# Substitutions in a minibinder directed at a nucleoside 2-deoxyribosyltransferase

The target is a nucleoside 2-deoxyribosyltransferase from Coriobacteriales.

Target sequence: MRLYVIGPVSGHERDNREAFEEARRELEAAGFKAVIPHDVVDAGDDWQLAMRQGIREMLRVRAGRPVYDGVAELPGLFGSRGARCERGVCGQLGIPHRTVGEWCAEGAAS

Starting minibinder sequence: FSAAALALLQEKYDFLRDTVGIDDGEEIYQILRVVFRNSPEMMRVTDAALREYRKEDRLRNGN

Predicted starting complex, target first:
Amino acid sequence: MRLYVIGPVSGHERDNREAFEEARRELEAAGFKAVIPHDVVDAGDDWQLAMRQGIREMLRVRAGRPVYDGVAELPGLFGSRGARCERGVCGQLGIPHRTVGEWCAEGAAS
Amino acid sequence: FSAAALALLQEKYDFLRDTVGIDDGEEIYQILRVVFRNSPEMMRVTDAALREYRKEDRLRNGN
């Protein structure tokens, strides 16, 4: 299963990359593939374009199948307007979304 | 197709186009096939709409 990671980015040192990479490592150790926005979004300092690119990536379909099977949420998500927006899209479209810890618990049980 | 199924398809199509900002109809319908994957009726409605979209797109680009 491949997961897209969301969480607070702007206003953090190095756009919070270290927290996202740690979450990716945890998810990978639990048997998932994980993608962080820092590797797939290229919008420079344009926050609105970055948000649109990230949401579009989260929703990507290839060969009739979703690229991402779900969304993994970092701690502190509700303190981030962008991450709350992405979570809201998941709710509107029925995309599975869980915390990193919840995903890891599901992977460890397999 | 029921009026409710057509209305639901239009609602989600408009959400992806107007709120998310996706302007490629093929991309929108591919996402909607994922969204509606557990509803045979909605899959049939979505696939019918995608077929019509592809036909219209071919006519625009055909000659």

All structures and binding outcomes here come from computational prediction, not from measurement.

## The binder's first two helices and their connecting loop

The first mutant combines L16F in binder helix 1 with I31V in helix 2, and is predicted to be deleterious relative to the starting design, which serves as the reference. One substitution adds an aromatic ring and the other removes a methyl group. Neither design is placed on the target with confidence, so the loss cannot be traced to a contact or to one substitution.

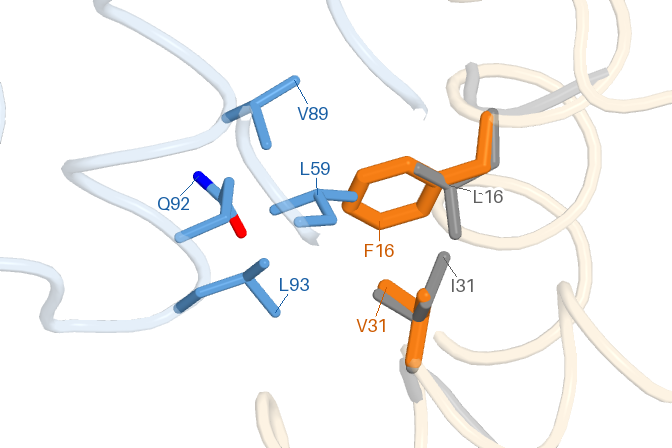
L16F and I31V near target L59, V89, Q92 and L93, with the old binder laid onto the new pose; old side chains are gray, new ones orange and target residues blue. Only one of the repeated predictions is pictured each time, with dashes for its possible hydrogen bonds; the text goes by what most predictions agree on, which may be fewer bonds.

T19E, in helix 1, is predicted to be neutral. A small polar side chain becomes longer and negatively charged, but the binder's placement remains uncertain and neither residue has an identifiable partner.

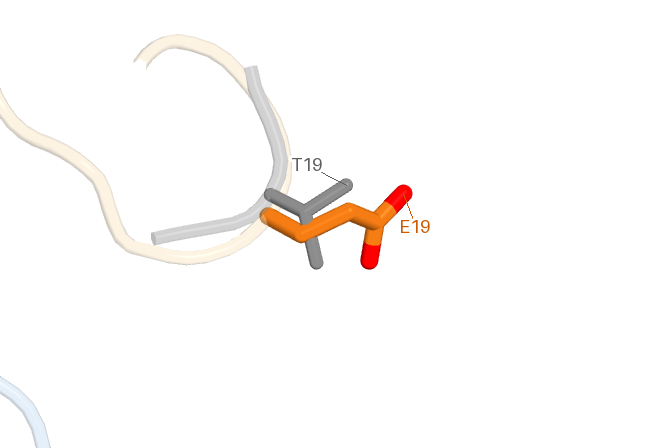
T19E, with no target residue close enough to be drawn.

The loop substitution D23E is also computed to be neutral. It keeps the charge and extends the side chain by a methylene group. D23 has no reliable position on the target in the reference, and E23 forms no lasting contact in the mutant.

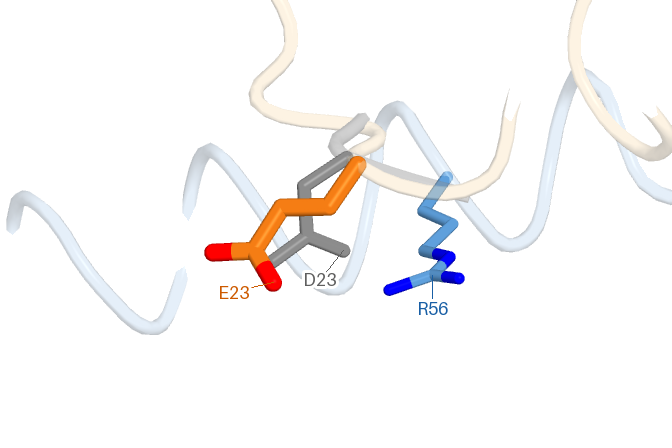
D23E and target R56.

In helix 2, V35E is computed to be unfavorable. Putting a carboxylate in place of a hydrophobic side chain could be costly wherever the position is shielded from water. This is only an inference, since the docking is uncertain with either residue.

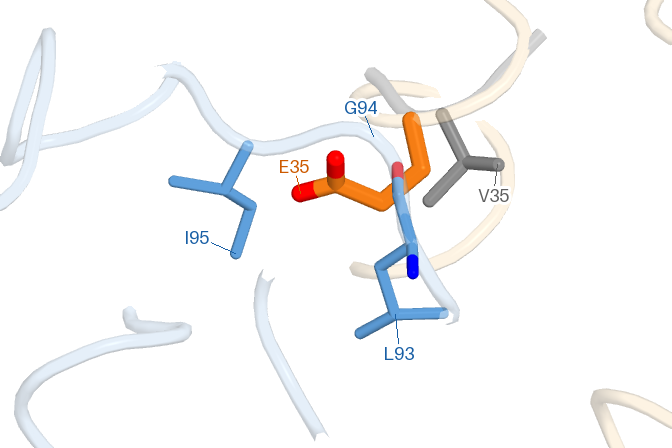
V35E beside target L93, G94 and I95.

Removing a negative charge from the loop with D24N is predicted to be neutral. The amide keeps roughly the shape of aspartate, and neither version has a well-defined place on the target. Nothing here suggests that this charge matters.

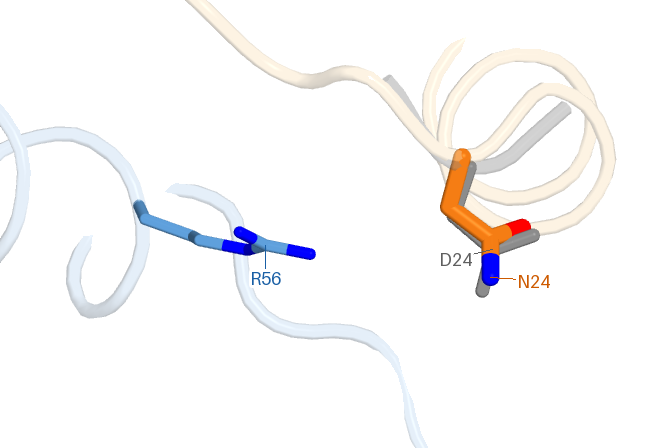
D24N and target R56.

## Helix 2 at positions 27 and 34

E27R is predicted to be deleterious. It reverses a charge on helix 2, which would be expected to hurt if the position faces a basic part of the target. Neither model is reliable enough to establish such a contact.

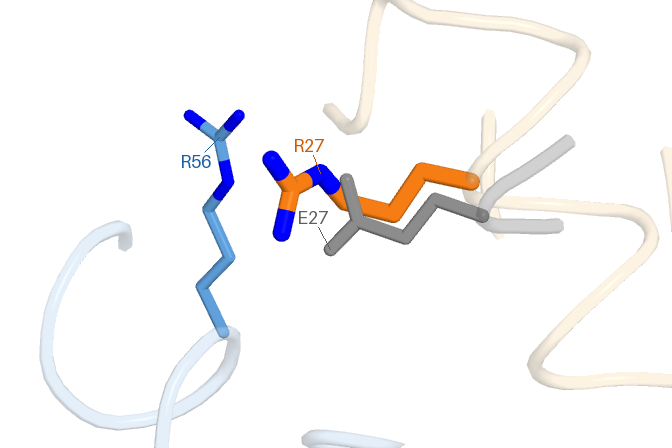
E27R and target R56.

The more conservative E27D is likewise computed to be unfavorable. Aspartate retains the negative charge but holds it closer to the backbone, and it supports helices less well than glutamate. The pose stays unresolved, but charge alone appears insufficient at this position.

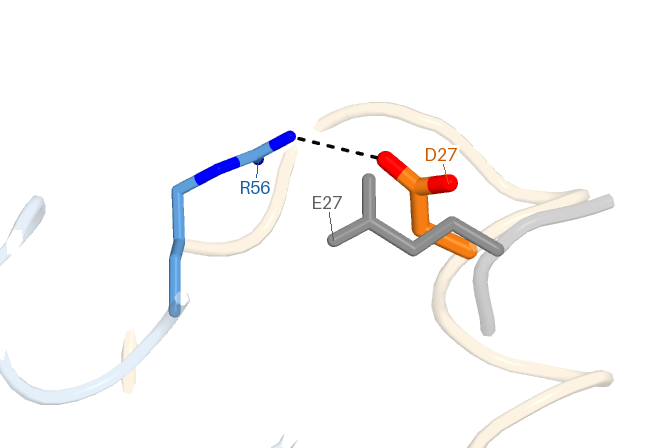
E27D and target R56.

Pairing E27M with V34G, both in helix 2, is predicted to be deleterious. The mutant loses a carboxylate and a hydrophobic side chain, and gains a glycine that may loosen the helix. With no dependable contacts before or after, this result does not separate their effects.

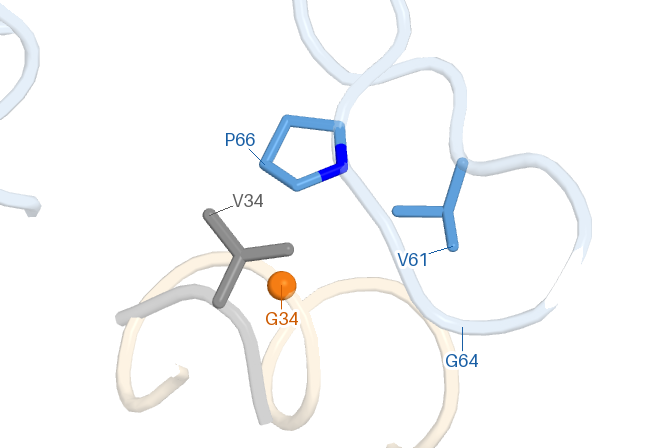
V34G beside target V61, G64 and P66.

On its own, E27M is again computed to be unfavorable, so V34G is not needed to explain the preceding loss. Methionine is long and flexible but uncharged, and the binder still has no settled orientation. Together, the substitutions at position 27 suggest a need for both the charge and the length of glutamate.

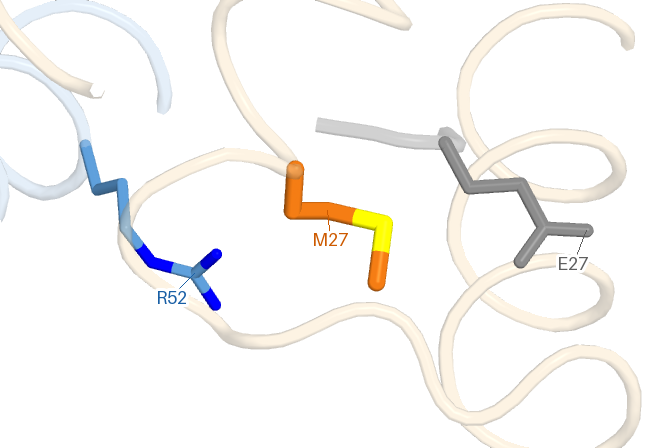
E27M and target R52, with the old binder laid onto the new pose.

## Helix 1 at positions 15 to 20

F15Y is predicted to be neutral. Whereas F15 cannot be placed reliably in the reference, Y15 rests against target Q92 and L93. An aromatic ring suits the nonpolar parts of these side chains, but the added hydroxyl brings no computed advantage. The starting design remains the reference.

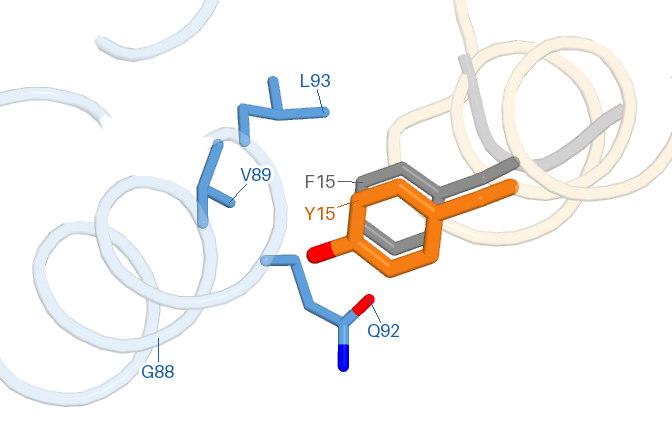
F15Y among target G88, V89, Q92 and L93.

The double mutant carrying T19E and V20A is predicted to be beneficial. Where the reference has no clear pose, A20 now grazes target I55 and L59, while E19 has no persistent partner. A smaller side chain at position 20 may let the helix approach these hydrophobic residues more easily. T19E alone is neutral, which points to V20A or to the combination, but V20A is not tested separately. Both substitutions are carried into the new reference.

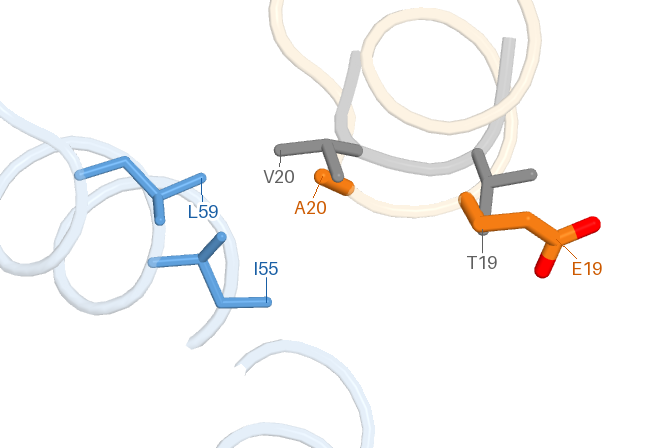
V20A and T19E, with target I55 and L59.

L16V is computed to be strongly favorable. Both leucine and valine lie against target L93, so the contact changes appear elsewhere. Binder E19 now packs against target I55, and binder A20 against I55 and R56. Binder D23 loses its salt bridge to R56, and binder E27 loses its nonpolar packing with that arginine, although a salt bridge links the two in the mutant.

The shorter valine plausibly keeps the hydrophobic contact with L93 while letting the end of helix 1 settle closer to the target. Whatever the loop's lost salt bridge costs, the predicted gain outweighs it. This mutant becomes the reference.

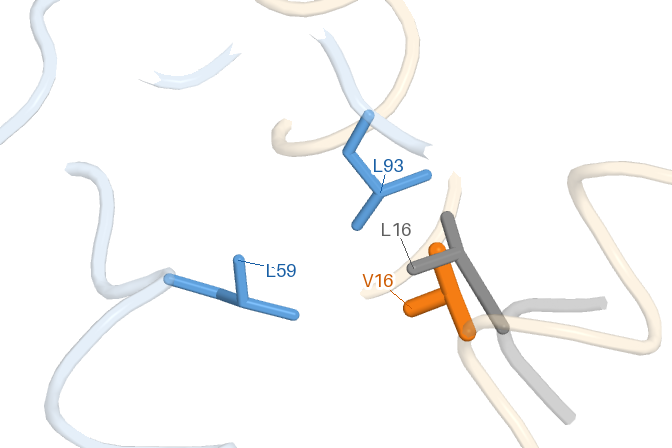
L16V beside target L59 and L93.

Shortening the same side chain further, with V16A, is predicted to be strongly deleterious. V16 packs against target L93, whereas the alanine mutant no longer docks in a defined way. A single methyl group is probably too small to fill this space. The position appears to prefer an intermediate size, with valine ahead of both leucine and alanine.

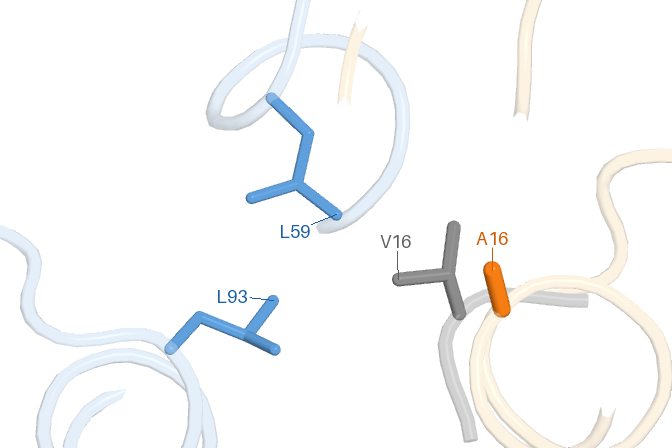
V16A near target L59 and L93, with the mutant laid onto the earlier design's pose.

## The helix 2 surface facing target R56

Introduced into the current reference, E27D is computed to be strongly unfavorable. E27 forms a salt bridge with target R56, and with D27 the whole pose becomes uncertain. The shorter side chain may be unable to reach the guanidinium group while the neighboring hydrophobic contacts stay in place. A need for this ion pair would also fit the earlier losses with arginine, aspartate and methionine. E27 is retained.

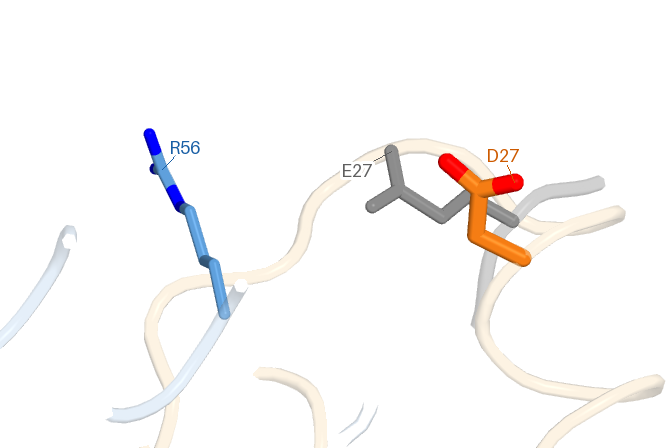
E27D and target R56.

## The N-terminus and the adjoining part of helix 1

F1P is predicted to be beneficial. Neither phenylalanine nor proline makes a steady contact with the target from this N-terminal loop position, so the contacts do not explain the gain. An effect on the start of helix 1 is possible but not demonstrated. The substitution is carried forward into the reference.

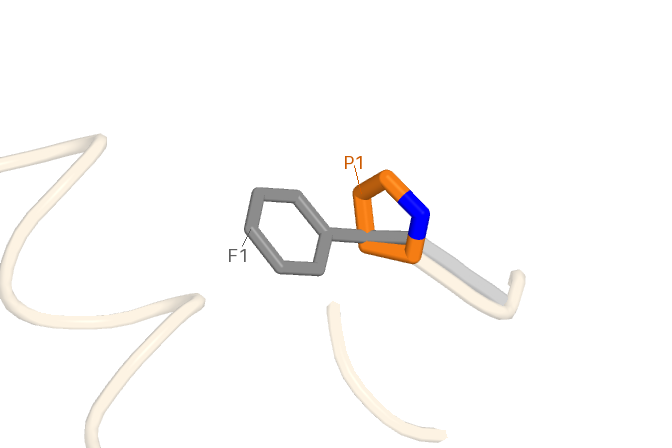
F1P, with no target residue near enough to be drawn.

E11D, in helix 1, is computed to be neutral. E11 only brushes target Q92, and the shorter D11 has no consistent partner. That marginal contact seems to contribute little, and the reference keeps E11.

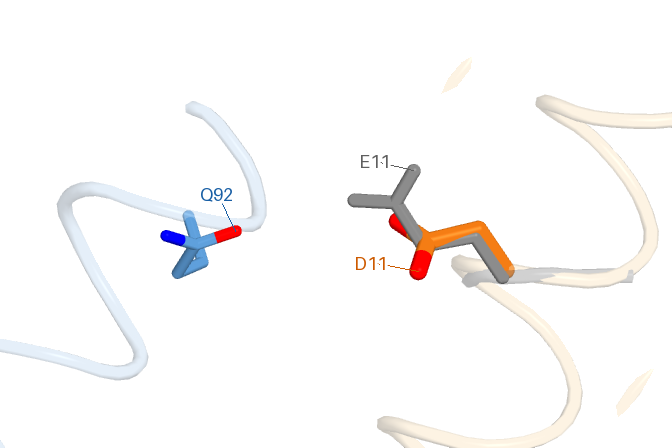
E11D and target Q92.

## The assembled interface

The best design carries F1P, L16V, T19E and V20A. Together these are predicted to be strongly beneficial relative to the start, and the interface is now modelled with confidence.

Final minibinder sequence: PSAAALALLQEKYDFVRDEAGIDDGEEIYQILRVVFRNSPEMMRVTDAALREYRKEDRLRNGN

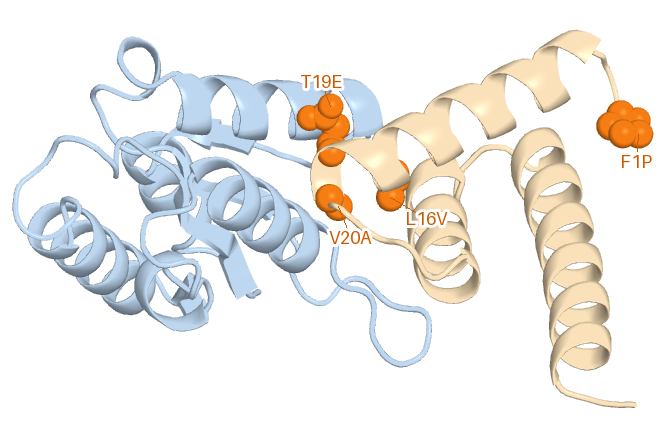
The whole final complex, with the target in pale blue, the binder in pale orange and the side chains that differ from the start as orange spheres.

The predictions favor a binder that covers the hydrophobic residues I55, L59, V89 and L93 on the target's helices and extends to V61 and P66 in its loops. Around target L93, this means an aromatic ring at binder position 15, which also covers V89 and Q92, and compact hydrophobic side chains at positions 16 and 35. Valine is the preferred residue among those tried at 16. Phenylalanine and tyrosine are comparable at 15, though they are compared only in the starting design.

Near target I55, the predictions favor a small residue at binder position 20, tested only together with E19, whose side chain also packs there. On helix 2, I31 meets target L59, Q30 meets V61, and V34 meets V61 and P66, although their individual contributions are not isolated.

Polar contacts flank this surface. Binder K12 hydrogen bonds to target Q92, including its backbone, but is never varied. Target R56 is packed by binder A20 and I22 and paired with E27, where the predictions favor a carboxylate with the full reach of glutamate. Away from the interface, proline is favored over phenylalanine at position 1, and the conservative substitutions at 11, 23 and 24 make little difference.

The predictions disfavor shortening, neutralizing or reversing the acidic side chain at position 27, placing an acid at 35, and combining L16F with I31V. At position 16 they favor enough bulk to reach L93 and little more: leucine appears too large and alanine too small.